Interviewer: The target is large ribosomal subunit protein uL14c from Petrosaviidae: MIQSYTLLNAADNSGAQKLMCINMRNGSIGSILVSVIKKSFLIFKKSEMLSTIIIRTRKEFKRKNGIIIKYDDNAVIVIDKKGNPKGSRIFGAIAQEFRKSSLSKIISLTNEII

The starting design is a 77-residue minibinder: QKSIDEDIIRYFENSPVRLKFRKGKDTFYIRFQREGRPSFEIYFKEQEQFDRVASALKAAKKKKGNTFDADDFDFDQ

Predicted starting complex, target first:
């Protein structure tokens, strides 16, 4: 689970590179959380607070079919206040469970779905 | 059962990933590894399920024209 002060990779082309979770306890894939910029390209202010969605976690994720998926990183993508992705592309694998959620527009930004 | 095999095979067929098969004492998993991308692992509770999926992936890898090397298999922890 992602906890407060967990360091996160940005898995999109929003300009964010590293973020820190500040308002989540036991966050899981698909959770929306507030994160603070720790490393980014110039379009973000230092320590800017952003809304983000968890797309991968190192914590084991059990799928309904009984398999367990474990990612090597904790990754998020940056979203706006309306929940739309700020970037146009997602890097790395994402879970197919996003197809059935209100976050299905995330699926259109990648071809690496598992 | 079928959806596990189909989803995993489809992902492998459509992505340039390396497979590493790990069979240990109480652990059965397949690591999906791609240069420049975060890796992930899929764990199975039973050896039979692991063996079935691993065999399907090995067949799919042959179809893509790829070969396995010694680093793709690790049977001890």
């Amino acid at each position: 689970m992602i906890q407060s002060y967990t360091l996160l990779n940005a898995a999109d082309n929003s300009g964010a590179q590293k973020l820190m979770c500040i308002n989540m306890r036991n966050g899981s894939i698909g959770s929306i959380l507030v994160s603070v910029i720790k490393k980014s390209f110039l379009i973000f202010k230092k320590s800017e607070m952003l809304s983000t969605i968890i797309i991968r976690t190192r914590k084991e994720f059990k799928r309904k079919n009984g398999i367990i998926i474990k990612y090597d990183d904790n990754a998020v993508i940056v979203i706006d206040k309306k929940g739309n992705p700020k970037g146009s592309r997602i890097f790395g694998a994402i879970a197919q469970e996003f197809r059935k959620s209100s976050l299905s527009k995330i699926i259109s930004l990648t071809n690496e779905i598992i | 059962q079928k959806s596990i095999d189909e989803d995993i095979i489809r992902y492998f067929e459509n992505s340039p990933v390396r497979l590493k098969f790990r069979k240990g004492k109480d652990t059965f998993y397949i690591r999906f590894q791609r240069e420049g991308r975060p890796s992930f692992e899929i764990y199975f509770k039973e050896q039979e399920q692991f063996d079935r999926v691993a065999s399907a992936l090995k067949a799919a890898k042959k179809k893509k024209g790829n070969t396995f090397d010694a680093d793709d298999f690790d049977f001890d922890q």

Where do they meet?

Designer: Binder strand 3 pairs with the target strand around I68 and K70, while helix 1 reaches target N65, Q96 and I114. All structures and binding effects here come from computed models of the complex, not from measurement.

Interviewer: What does the first round, R34L+P38V+S39E, do?

Designer: It is predicted to weaken binding greatly. Originally, this loop's R34 forms a salt bridge with target E112, P38 rests against target R56 and D73, and S39 pairs with target D72's backbone. The mutant has no reliable placement, and no single mutation can be blamed.

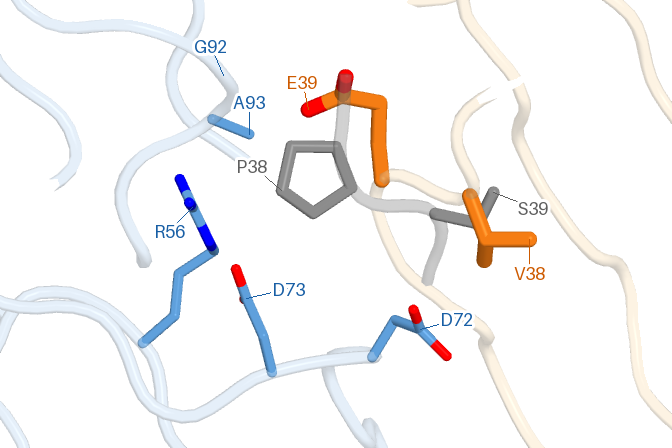
S39E and P38V near target R56, D72 and D73, with old side chains gray, new ones orange and target residues blue. The close-ups each come from a single predicted structure, whose polar contacts are dashed; only those that persist from model to model count as bonds in the text.

Interviewer: And F40Y, in strand 3?

Designer: Predicted affinity is far lower. F40 nestles against target Y71, A93 and I114, whereas the tyrosine version finds no convincing pose. That largely nonpolar patch may lack room or a partner for the added hydroxyl.

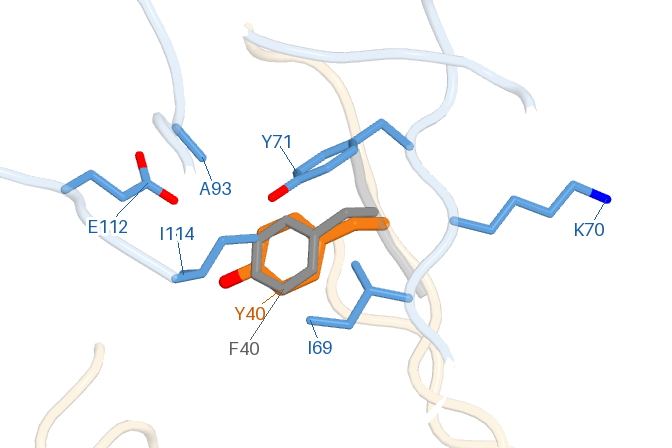
F40Y beside target Y71, A93 and I114.

Interviewer: What about F40H+F44M?

Designer: The modelled interaction gets weaker. H40 keeps target Y71 and A93 but loses I114, while M44 touches target I67 as F44 does. The smaller, more polar ring may suit the patch less, though the mutations aren't separated.

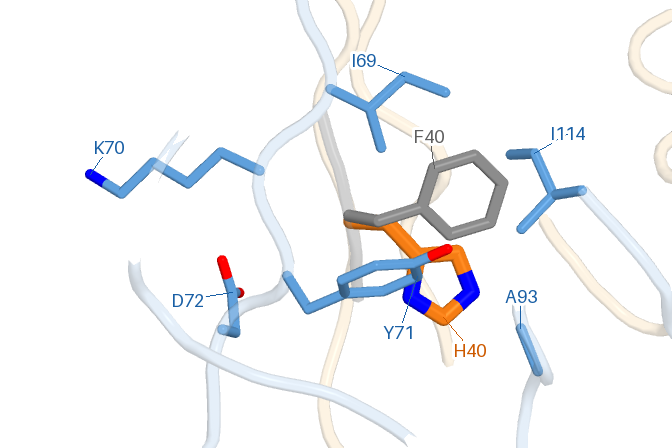
F40H with target Y71, A93 and I114.

Interviewer: How does P38Q+E41D fare?

Designer: It is predicted to be highly deleterious, with no dependable pose. E41 normally hydrogen-bonds to target K70, backbone to backbone. Aspartate is a poorer strand former and losing proline loosens a loop, so either could disturb that pairing.

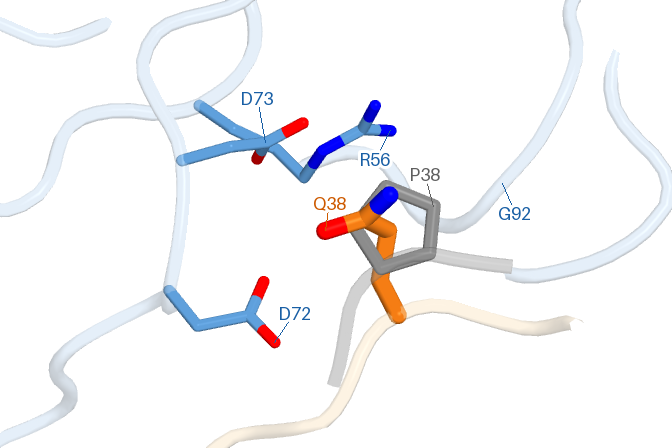
P38Q near target R56 and D73.

Interviewer: And P38K+Y43I?

Designer: That pair is predicted to be neutral, so the starting design remains the current lead. K38 keeps target D73 but loses R56. In strand 3, I43 preserves the backbone bond and packing with target I68, trading target K70 for E60. Both mutations seem tolerable, unless their effects cancel.

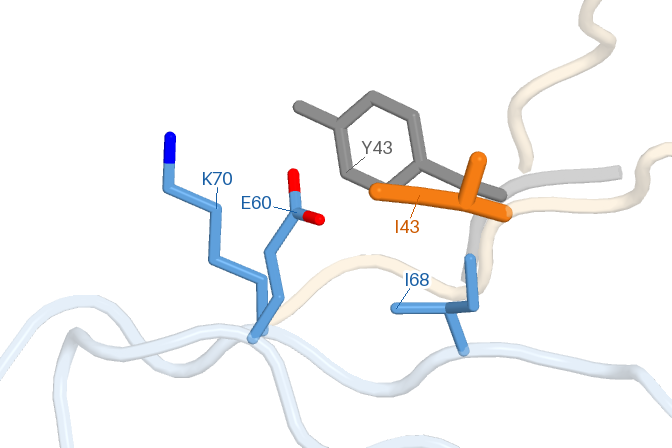
Y43I among target E60, I68 and K70.

Interviewer: What happens with F40M+K45R?

Designer: The modelled interaction gets much weaker, and the binder's placement becomes uncertain. R45 retains the positive charge that K45 holds near target K62, while M40 removes the ring lying against target Y71. I suspect the ring, given the other mutations there.

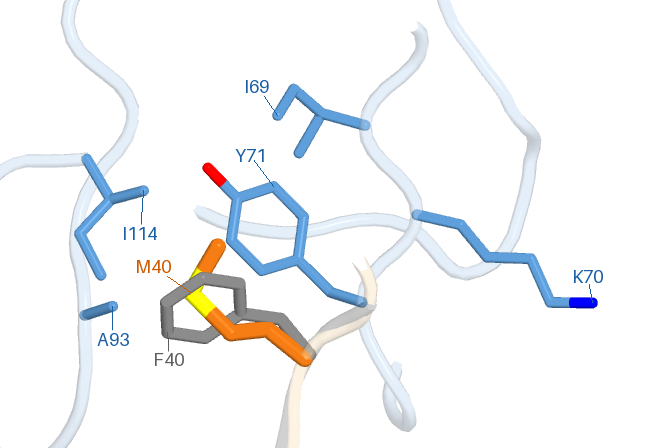
F40M beside target Y71, A93 and I114.

Interviewer: In helix 1, what does Y11Q do?

Designer: It is predicted to be harmful. Y11 lies against target E112 and I114, but glutamine only grazes target I113 and I114. Binder F40 also loses target A93. A broad aromatic ring probably covers the target's tail better.

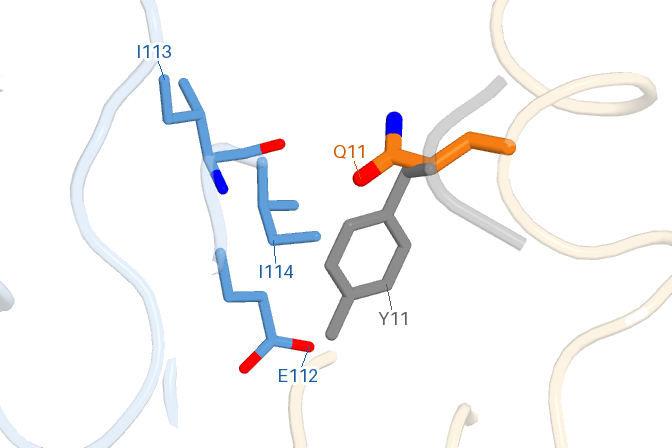
Y11Q near target E112, I113 and I114.

Interviewer: And Y11R+R34W+E41R?

Designer: Predicted affinity is lower. Arginines might seem suited to target E112 and D72, but the set also removes Y11's ring and R34's salt bridge. Without a trustworthy pose, the cause stays open.

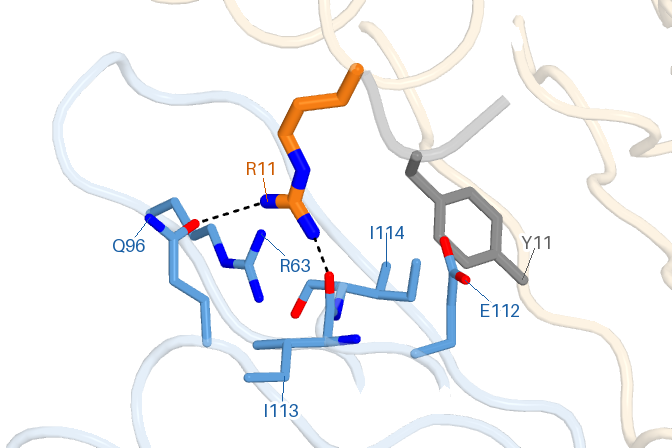
Y11R with target Q96, E112 and I114.

Interviewer: What about D7N+I42V?

Designer: This is predicted to strengthen binding, and it becomes the current lead. In helix 1, N7 keeps the hydrogen bond to target Q96 and adds packing there and on target I114. V42 still touches target I67. Binder D5 also gains a salt bridge with target R63, so the helix may sit better.

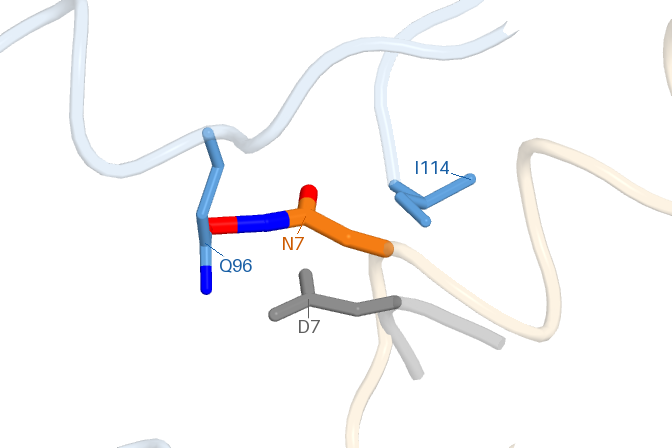
D7N beside target Q96 and I114.

Interviewer: On that lead, what does R31L+Y43I+Q49L do?

Designer: Predicted affinity is higher, so all three carry forward. In helix 2, Q49 only brushes target N65 and I67, whereas L49 settles onto target G66 and I67. I43 keeps the backbone bond to target I68, and L31, in strand 2, gives up a salt bridge with target D72. Added nonpolar packing plausibly outweighs that loss.

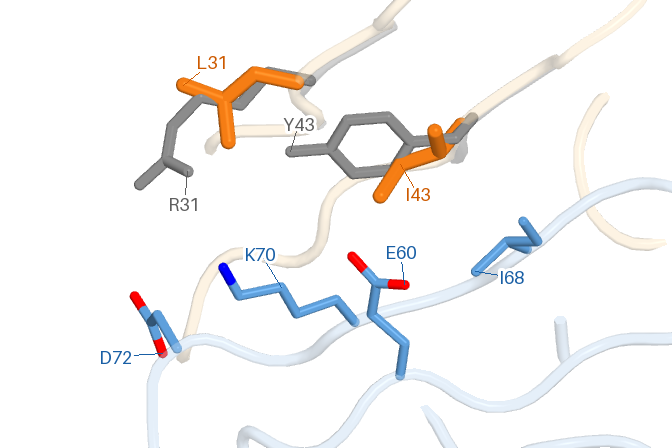
Y43I and R31L with target E60, I68, K70 and D72.

Interviewer: How about I8N?

Designer: It is predicted to be very harmful. I8 leans on target I114 from helix 1, while asparagine makes no lasting contact. Binder N7 also loses target I113 and I114, and Y11 loses target A93. The nonpolar side chain appears to seat this face of the helix.

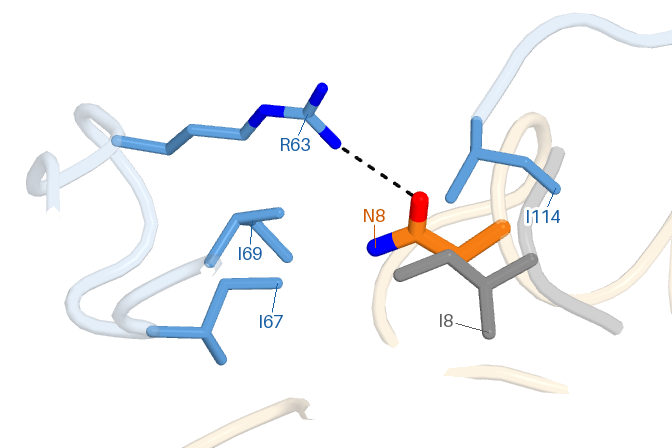
I8N near target I67, I69 and I114.

Interviewer: And L49A?

Designer: The modelled interaction gets weaker. Alanine loses leucine's hold on target G66 and I67, presumably because it is too short. This single mutation supports a contribution from L49 itself.

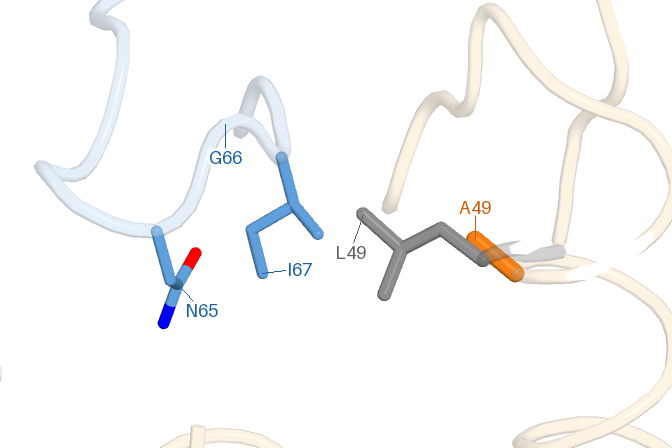
L49A beside target N65, G66 and I67.

Interviewer: What does S3D do?

Designer: Predicted affinity is essentially unchanged, and the current lead stays. S3, early in helix 1, only skims target N65, and aspartate finds no stable partner, so little seems at stake.

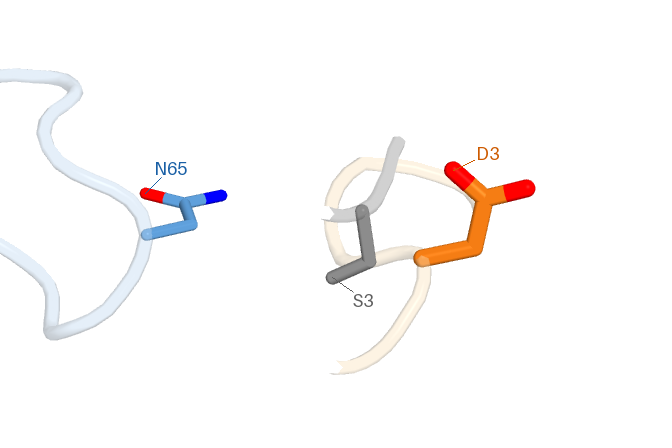
S3D near target N65.

Interviewer: What about L49E?

Designer: It is predicted to weaken binding. Glutamate hardly meets target N65 and I67, losing leucine's packing. Length alone seems insufficient, since a charged tip is a poor match for an isoleucine.

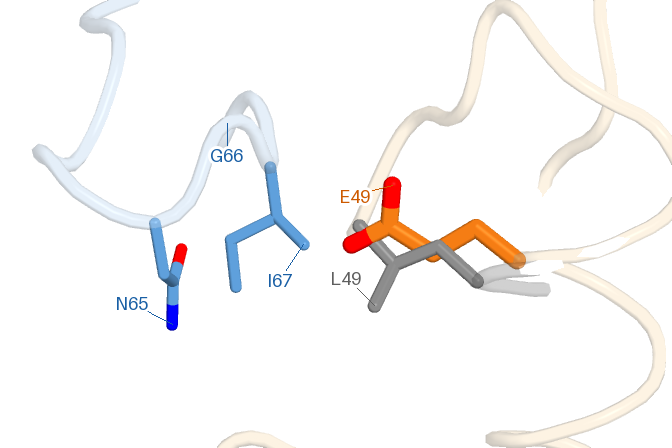
L49E with target N65, G66 and I67.

Interviewer: And D5E+R37E+L49Y?

Designer: Together they are predicted to be strongly deleterious. E5 loses the salt bridge to target R63 and the contact with target I67. In the loop, E37 puts a negative charge beside target E112, replacing another salt bridge. Y49 still touches target I67 and hydrogen-bonds to N65. The charge reversal is a plausible culprit, but isn't isolated.

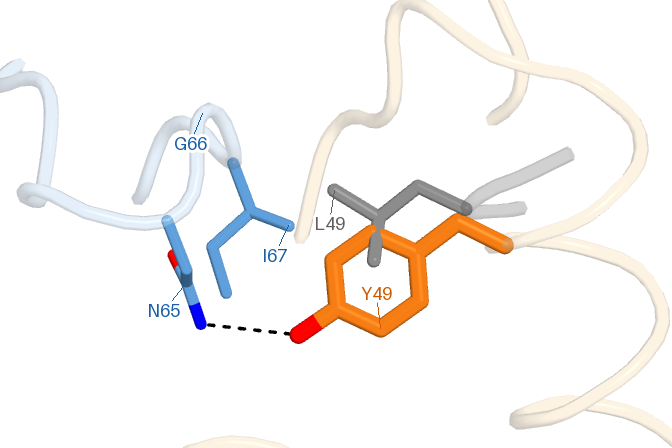
L49Y beside target N65, G66 and I67.

Interviewer: How does N7D+E41T fare?

Designer: It is predicted to be neutral and isn't kept. D7 retains target Q96, I113 and I114 and adds a salt bridge to target R99, perhaps offset by binder R10 nearing that same arginine. T41 preserves the backbone bond to target K70, which evidently doesn't require glutamate.

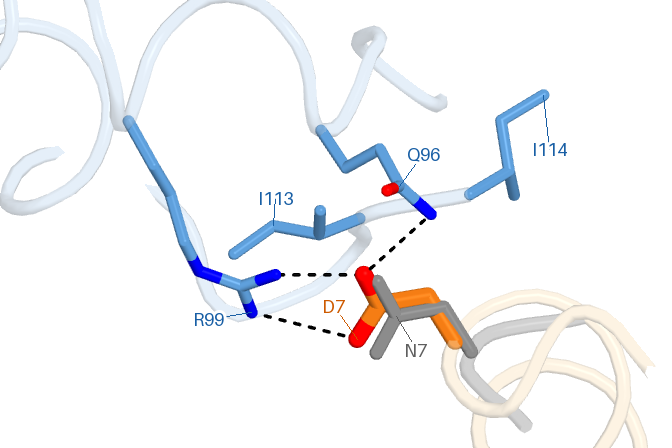
N7D among target Q96, R99, I113 and I114.

Interviewer: What happens with D5N+V42I?

Designer: The modelled interaction stays about the same, so the current lead stands. N5 exchanges contacts with target R63 and I67 for a hydrogen bond to target N65, and I42 touches target I67 as valine does. Both D7N and I42V have now been reversed without apparent cost, though alongside other mutations, so their earlier gain remains unassigned.

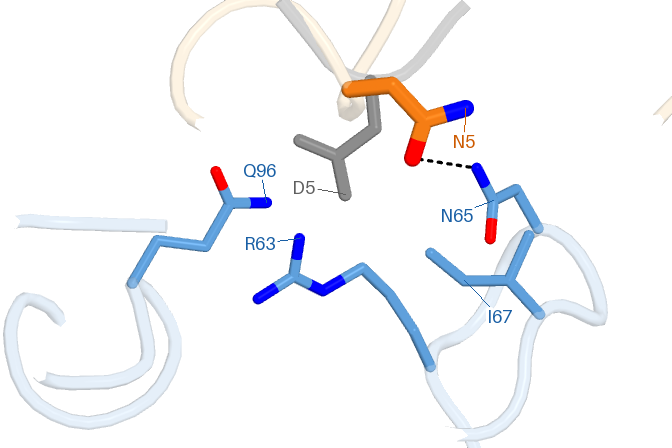
D5N near target R63, N65 and I67.

Interviewer: And I4S?

Designer: It is predicted to be beneficial and joins the current lead. By this round I4 has no persistent target contact, whereas S4 fits against target R63 and N65, with a backbone hydrogen bond to R63. Binder L49 gains target N65, although P38, F40 and I43 give up some packing. A smaller residue may let the start of helix 1 approach more closely.

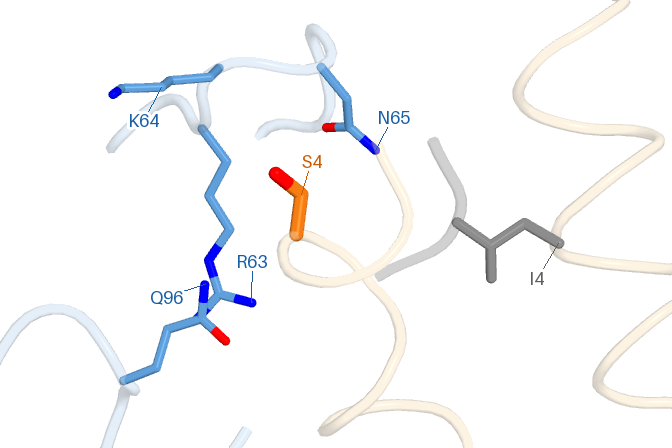
I4S near target R63, K64 and N65, with the old binder laid onto the new pose.

Interviewer: Which design is best overall?

Designer: The one carrying I4S+D7N+R31L+I42V+Y43I+Q49L, with a confidently modelled interface and far higher predicted affinity than the start: QKSSDENIIRYFENSPVRLKFRKGKDTFYILFQREGRPSFEVIFKEQELFDRVASALKAAKKKKGNTFDADDFDFDQ

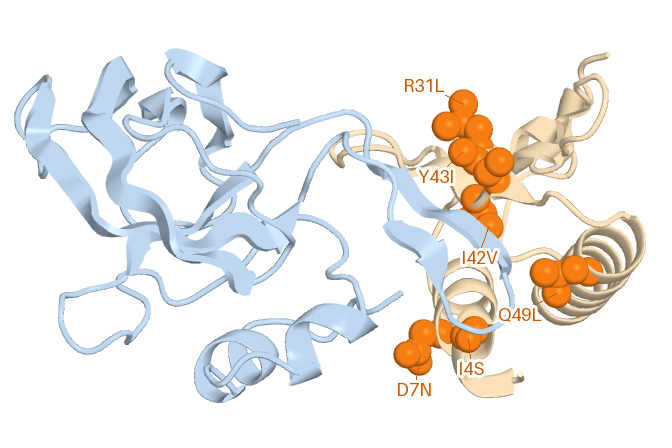
The final complex, with the target pale blue, the binder pale orange and side chains that differ from the start as orange spheres.

Interviewer: So what does this target want from a binder?

Designer: The predictions favor backbone pairing from binder positions 39, 41 and 43 to target D72, K70 and I68, flanked by nonpolar packing. That means phenylalanine at 40 against target Y71 and I114, isoleucine at 8 and tyrosine at 11 around target I114, and leucine at 49 over target G66 and I67. They also favor a small serine at 4 and, less certainly, arginines at 34 and 37 facing target E112. Binder positions 3, 5, 7, 41, 42 and 43 allow some variation.

They argue against replacing F40, even with tyrosine, against polar amides at 8 or 11, and against short or acidic side chains at 49. A negative charge beside target E112 is probably best avoided too.